The binder covered a largely helical surface of a bacterial FAS1 domain-containing protein. Alanines and leucines gave this patch a nonpolar middle, with serine, threonine, amide and acidic side chains around it. The binder was a 64-residue minibinder with two helices, and in the starting design helix 1 made most of the contacts. Everything said here about structure and binding comes from computational prediction, not from measurement.

Target sequence: MKNLILTSALLLSGSAFAGGGSMVPSGNTIASIVANDPNFSTLLAAVQAAGLVDTLNSAGPFTVFAPTNAAFAKIPEADLNALLNDPAQLKALLLYHVVPGRVTAAQVTKLTSAKTVNGANINVSTSGGMVMINDATVTKADVRASNGVIHVIDTVLMP

Starting binder sequence: SSKKKIFRFHMKLFLKQGEKIKKAAEKIKKSKDEKERAKLEKELKKLLETYEFMEKQLENFANQ

Structure prediction before any mutation:
Amino acid sequence: MKNLILTSALLLSGSAFAGGGSMVPSGNTIASIVANDPNFSTLLAAVQAAGLVDTLNSAGPFTVFAPTNAAFAKIPEADLNALLNDPAQLKALLLYHVVPGRVTAAQVTKLTSAKTVNGANINVSTSGGMVMINDATVTKADVRASNGVIHVIDTVLMP
Amino acid sequence: SSKKKIFRFHMKLFLKQGEKIKKAAEKIKKSKDEKERAKLEKELKKLLETYEFMEKQLENFANQ
């Protein structure tokens, strides 16, 4: 089993195709940025459990509102446990954080709502000079990825 | 504490991934159709890859 995983990782790197040339994918995908920042370790774990890593590595483009570990920590433990026991709800929650297209902070501020990959809408507003998505504050905007953009939020979005 | 709550959440996700692997392995053992078995083995491979990533994340989280 572990040998099959190493073979898959080698194929994903694209080095087997290169021969003499470089076929390494350029840029950082949303999934890669989330995986490499410890502040998103909880988001990554949830994305992996929901089977959404391949989706977030796909061509997109996507806009992801990425909650930090501190954002997840605001969720009551009973609600976290409910997500654990309902994989469809966990997946739907995570897809509620994804908007099709590359929507920069400048573009976000011109919106009052956006439709997510979940199919439900998020609400966009401004409070105290800060961009709000529903009740969440965007604390860091316009983190560029090869397949989209990440906006860091301080609260998990709930439909 | 908030750190302990989040660590428990990670651990529970990891344990549930283990349950998925067990169920997939049982389905493979019961499968008599070669096409169905190949599909199930492909899915099991993905579940094992995710399991290893979750194990590493759990180790990294515990060290923070």

Each step edited the best design so far and was compared with it. All edits refer to binder residues.

## Step 1: F9V

F9V, in helix 1, was predicted to impair binding. The phenylalanine had rested against target T42, L80 and L84, and with valine the binder could not be placed reliably. Valine is also nonpolar, but it is shorter and less suited to a helix, so it probably could not span these residues. F9 stayed.

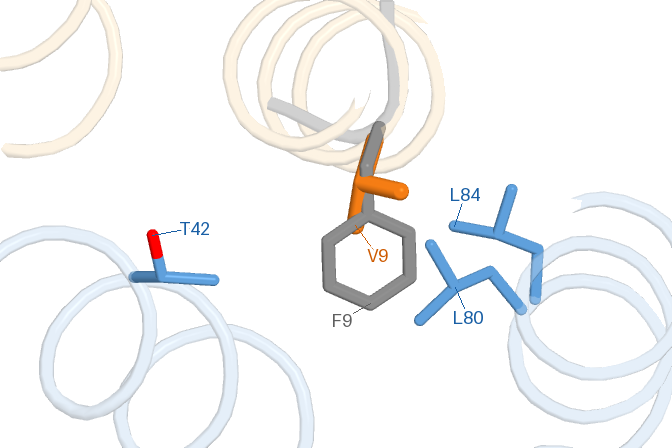
Binder edit F9V, with the old side chain in gray, the new one in orange and target T42, L80 and L84 in blue. Each close-up shows one of several predicted models, with close polar atoms joined by dashes; some don't hold up in repeat predictions, and the text doesn't count them.

## Step 2: L13S

Predicted affinity fell sharply with L13S, one turn further along helix 1. The leucine had lain against target A45 and L84, linking two helical stretches of the surface, whereas the serine variant had no well-defined binding mode. A small polar side chain presumably left that nonpolar area uncovered. The edit was dropped.

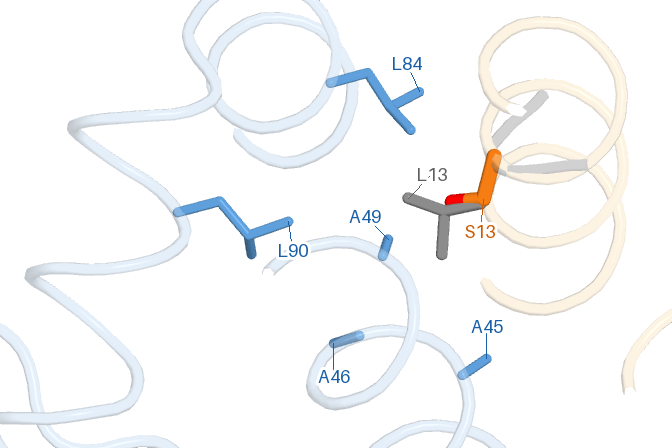
Binder edit L13S beside target A45, A46, A49, L84 and L90.

## Step 3: K12F/K45S

The pair K12F/K45S was predicted to be deleterious. In helix 1, K12 had hydrogen-bonded to target N81 and leaned on target L84, while K45 in helix 2 had no steady partner. The variant's placement was uncertain. Phenylalanine cannot replace the hydrogen bond, which may have mattered, but neither edit was tested alone. Both were discarded.

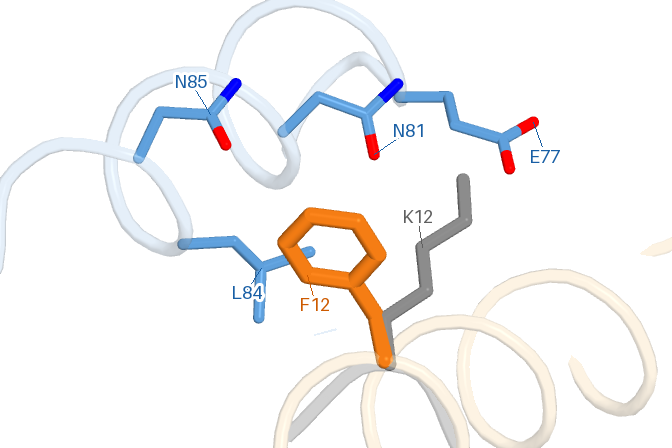
Binder edit K12F with target E77, N81, L84 and N85.

## Step 4: K5Q

K5Q, near the start of helix 1, lowered predicted affinity. The lysine had donated hydrogen bonds to the backbone of target A73 and I75 and lain against A73, E77 and L80. No dependable arrangement emerged for the variant. Glutamine can donate hydrogen bonds too, but it may have lacked the reach or positive charge suited to backbone carbonyls beside a glutamate. K5 was retained.

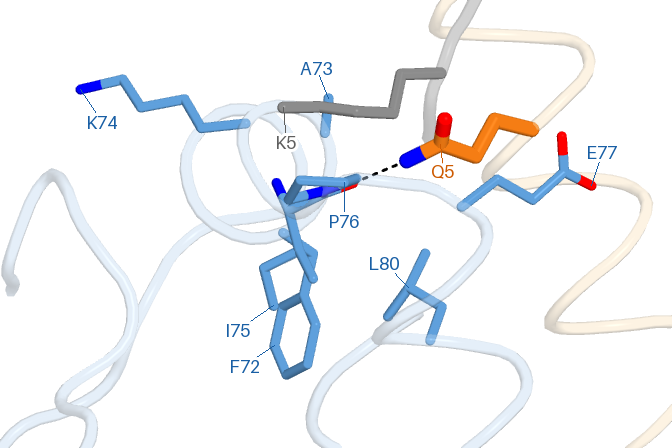
Binder edit K5Q with target F72 through E77 and L80.

## Step 5: K16R

K16R, in helix 1, was predicted to be neutral. Where lysine had touched target L84, arginine hydrogen-bonded to that residue's backbone and reached target P87. The binder shifted, and its M54 met target A49. These new contacts brought no clear net advantage, so the starting design remained the best so far.

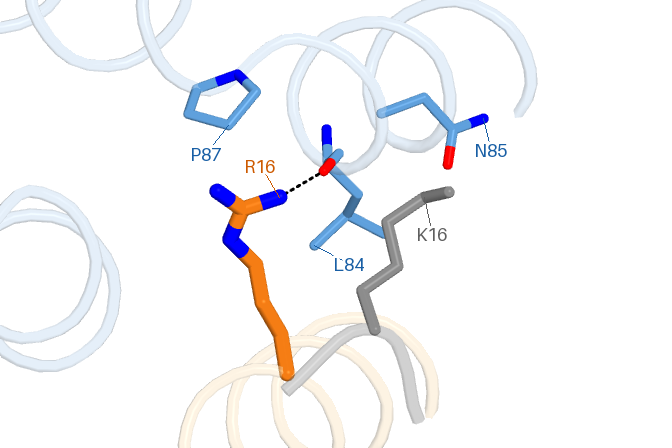
Binder edit K16R near target L84, N85 and P87.

## Step 6: L48F

Predicted affinity was essentially unchanged by L48F in helix 2. Neither leucine nor phenylalanine made a lasting contact with the target, so the larger nonpolar side chain apparently had nothing to engage. The edit was not carried forward.

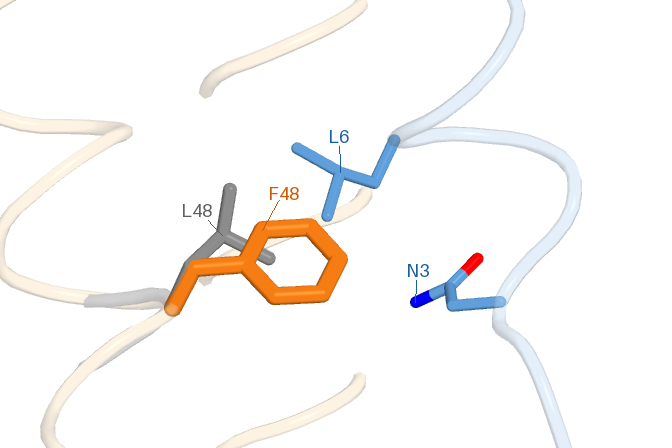
Binder edit L48F, shown with target N3 and L6.

## Step 7: H10Q

H10Q, in helix 1, was predicted to improve binding greatly. Histidine had touched target S41 and T42 but hydrogen-bonded only to T42. Glutamine stayed against both and hydrogen-bonded to both, and binder L13 gained contacts with target A46 and A49.

The flexible amide, which can donate and accept hydrogen bonds, probably matched these neighbouring polar residues better than a rigid ring did. It may also have let the helix settle closer to the alanines. The H10Q variant became the best design so far.

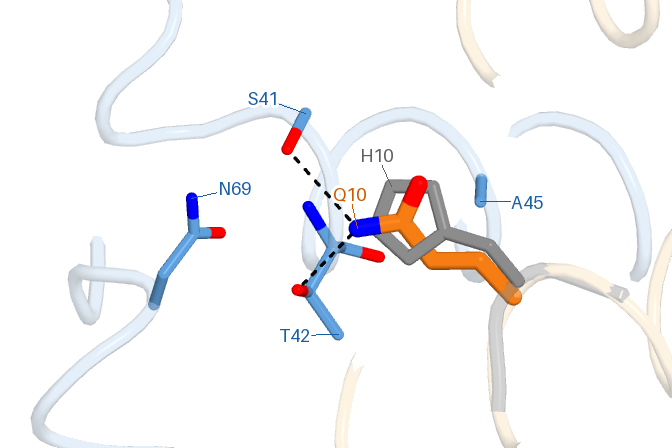
Binder edit H10Q with target S41, T42, A45 and N69.

## Step 8: I6L/L48K

With I6L/L48K, predicted affinity rose substantially. In helix 1, I6 had been in contact with target T42, F72 and A73; leucine kept F72 and A73 and exchanged T42 for N69. Binder F9 lost a contact with target F72. Position 48 in helix 2 had no steady partner before or after.

Leucine favors a helix more than isoleucine does, and its shape may have fitted this spot better. Lysine may have suited a position outside the interface better than a nonpolar residue. Since the edits came together, the gain could not be assigned to either. Both were kept, making I6L/H10Q/L48K the best design so far.

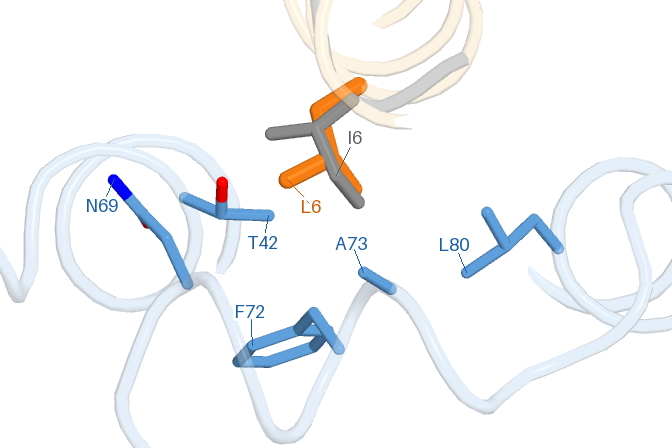
Binder edit I6L among target T42, N69, F72, A73 and L80.

## Step 9: Q10P/Q17E

Q10P/Q17E, both in helix 1, was predicted to be strongly deleterious. Q10 had hydrogen-bonded to target S41 and T42 and touched A45, while Q17 had only grazed target Q48 and A49. The variant could not be positioned with confidence. Proline removes the amide and tends to break helices, which makes it a plausible cause, although the new charge at position 17 could have contributed. Neither edit was kept.

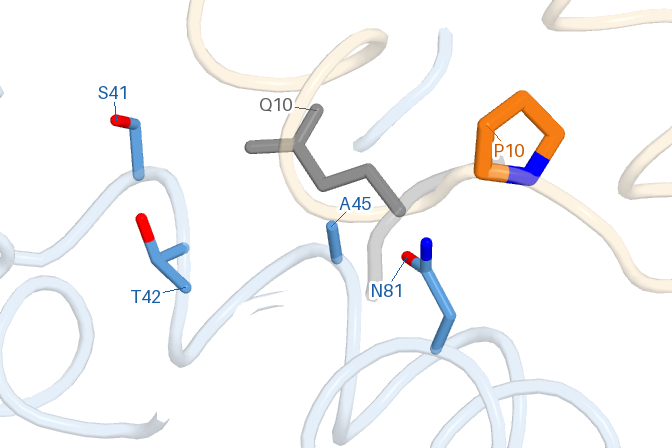
Binder edit Q10P with target S41, T42, A45 and N81.

## Step 10: K45R

K45R made little difference to predicted binding. This helix 2 position had no consistent target contact with either side chain, and the swap preserved the positive charge, so there was probably little for the interface to respond to. The lysine stayed.

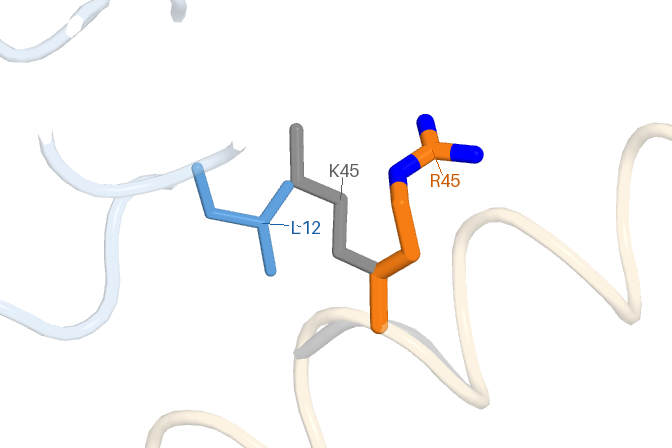
Binder edit K45R, shown with target L12.

## Step 11: F61W

Predicted affinity fell with F61W, near the end of helix 2. Phenylalanine had brushed target S41 and N69. Tryptophan brushed only S41, and binder F53 picked up a contact with target Q48. Such small changes did not explain the loss. The edit was set aside.

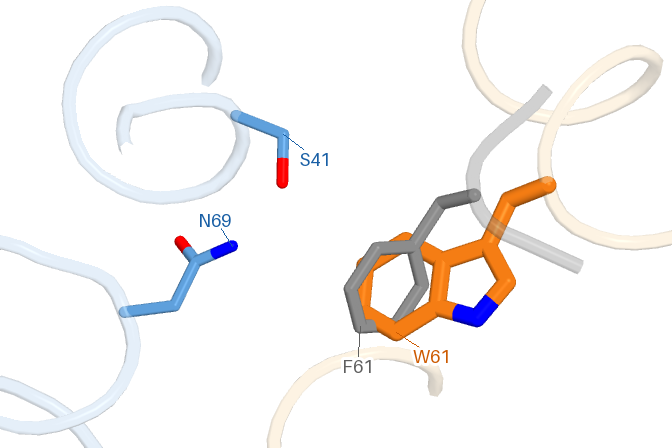
Binder edit F61W near target S41 and N69.

## Step 12: F9P/F53L

F9P/F53L was predicted to impair binding severely. F9 in helix 1 had covered target T42, L80 and L84, and F53 in helix 2 had rested on target A35. With both rings gone, no reliable complex was obtained. Proline probably disturbed helix 1 as well as removing nonpolar bulk, consistent with the loss seen for F9V, but the share due to F53L was unknown. Both phenylalanines were retained.

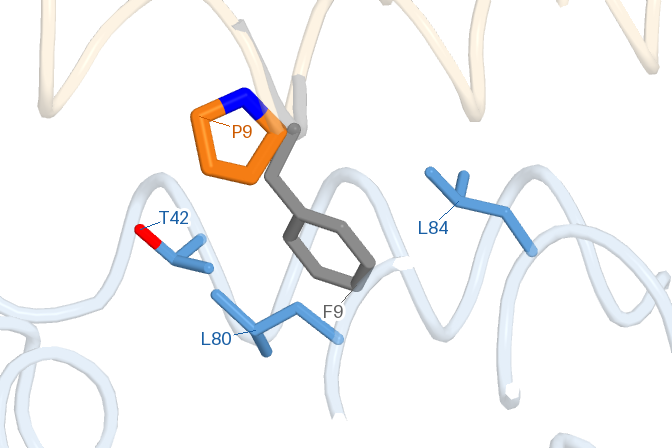
Binder edit F9P with target T42, L80 and L84.

## Step 13: K5D

K5D, in helix 1, caused a large fall in predicted affinity. Aspartate lost the lysine's hydrogen bonds to the backbone of target A73 and I75, and it put a negative charge against target E77. The binder moved, and its S1 made hydrogen bonds to A73 and I75 instead, evidently without making up the loss.

Together with K5Q, this suggested that charge mattered here: a neutral side chain was predicted to be deleterious and a negative one strongly so. The edit was rejected.

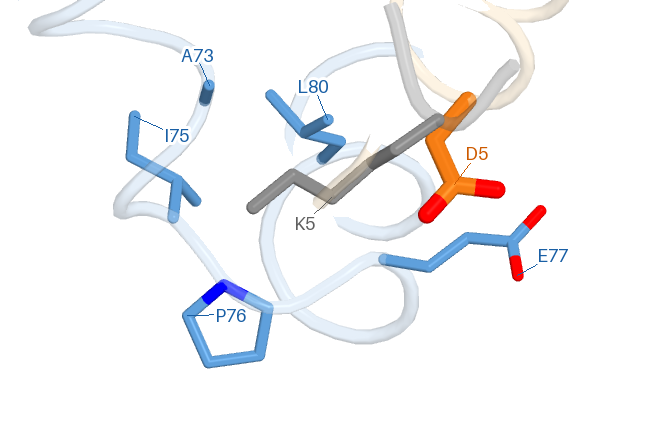
Binder edit K5D beside target A73, I75, P76, E77 and L80.

## Step 14: Q57N

Q57N, in helix 2, was predicted to be roughly neutral. Glutamine had touched target L44 and hydrogen-bonded to target Q48. The shorter asparagine kept only the L44 contact, and binder Q10 no longer packed against target S41. The bond to Q48 therefore seemed to add little, as is common for hydrogen bonds that water can replace. Q57 stayed.

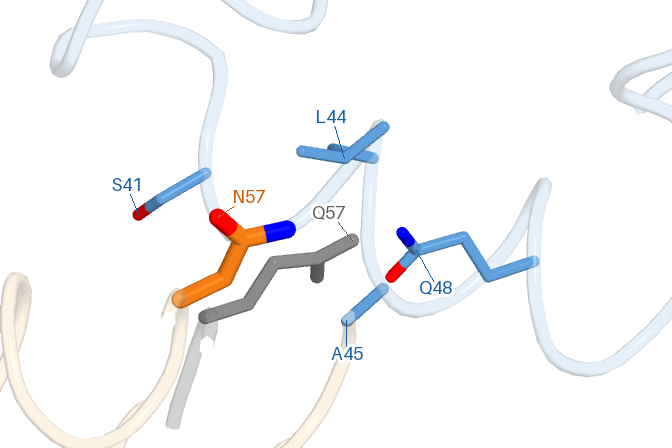
Binder edit Q57N with target S41, L44, A45 and Q48.

## Step 15: L13Y/E49H

Predicted affinity dropped steeply with L13Y/E49H. In helix 1, L13 had fitted against target A45, A46, A49 and L84; tyrosine kept A49 and L84 and reached L90, but lost A45 and A46. In helix 2, E49 had lacked a steady partner, whereas histidine touched target G19 and hydrogen-bonded to the backbone of G20. The binder shifted, and its K20 lost a hydrogen bond to the backbone of target A49.

Tyrosine may have been too bulky for a site where serine had seemed too small, though E49H could also have driven the shift. Both edits were dropped.

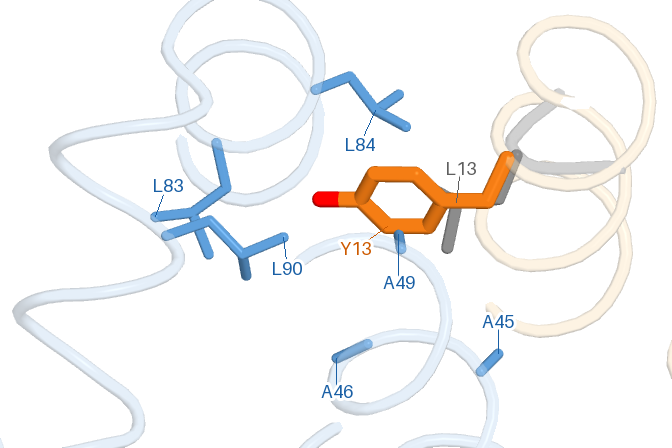
Binder edit L13Y among target A45, A46, A49, L83, L84 and L90.

## Step 16: F9Y

F9Y was predicted to be highly deleterious. It added only a hydroxyl to the helix 1 ring that lay on target T42, L80 and L84, yet the binder no longer had a well-defined position. The hydroxyl may have been crowded, or buried by the leucines without a hydrogen-bond partner. With the valine and proline variants, this pointed to a site that favored a large, wholly nonpolar side chain. F9 was kept.

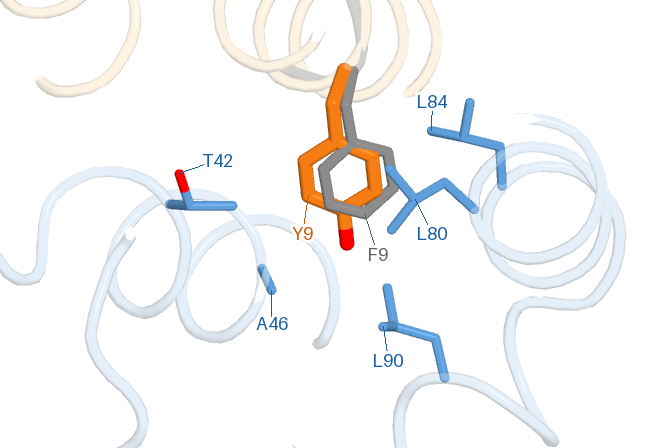
Binder edit F9Y with target T42, A46, L80, L84 and L90.

## Step 17: T50W/Q64Y

T50W/Q64Y was predicted to impair binding greatly. In helix 2, T50 had touched target Q48, and tryptophan spread across target M23, P25, L44, Q48 and V53. At the binder's C-terminus, Q64 had skimmed target P38, while tyrosine found no steady contact. The binder shifted, bringing its E49 against target F17 and M23 and its F53 against target V24.

The added contacts did not account for the outcome. The large indole may have pushed the binder out of a better arrangement, but its effect was not separated from that of Q64Y. Neither edit was kept.

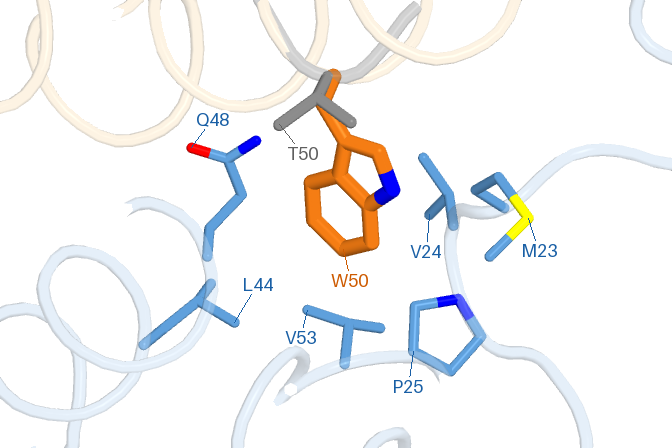
Binder edit T50W with target M23, V24, P25, L44, Q48 and V53.

## The final design

The best design overall was I6L/H10Q/L48K, reached in step 8. It was predicted to bind far better than the starting design, and its interface was modelled with confidence.

Final binder sequence: SSKKKLFRFQMKLFLKQGEKIKKAAEKIKKSKDEKERAKLEKELKKLKETYEFMEKQLENFANQ

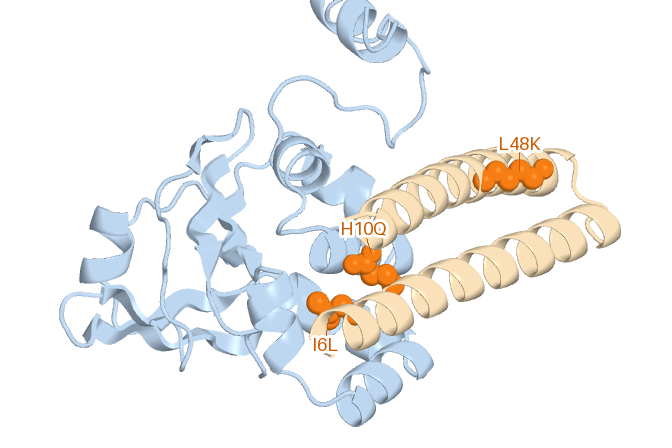
The whole final complex, with the target in pale blue, the binder in pale orange and the side chains changed by I6L/H10Q/L48K as orange spheres.

## What this target wants from a binder

The predictions favored an interface carried by helix 1, with closely fitted nonpolar side chains at its center. That meant phenylalanine at binder position 9, against target T42, L80 and L84, and leucine at 13, against target A45, A46, A49 and L84. Leucine at 6, beside target N69, F72 and A73, was favored in combination with lysine at 48, outside the interface.

Around this center, the predictions favored glutamine at binder position 10, hydrogen-bonding to target S41 and T42, and lysine at 5, reaching the target backbone beside E77. The final model also held salt bridges from binder R8 and K46 to target E77 and D54, respectively, and hydrogen bonds from binder K12 and K20 to target N81 and the A49 backbone. None of these was tested alone. Helix 2 added support through T50, F53, M54 and Q57, but no edit confined to that helix raised predicted affinity.

The predictions argued against removing or reversing the charge at binder position 5, and against smaller or hydroxyl-bearing side chains at 9 and 13. Variants with proline in helix 1 or tryptophan at 50 or 61 also fared poorly, although the prolines, L13Y and T50W were seen only alongside other edits. Overall, the predictions favored matching the size and polarity of the existing site over adding bulk to reach new contacts.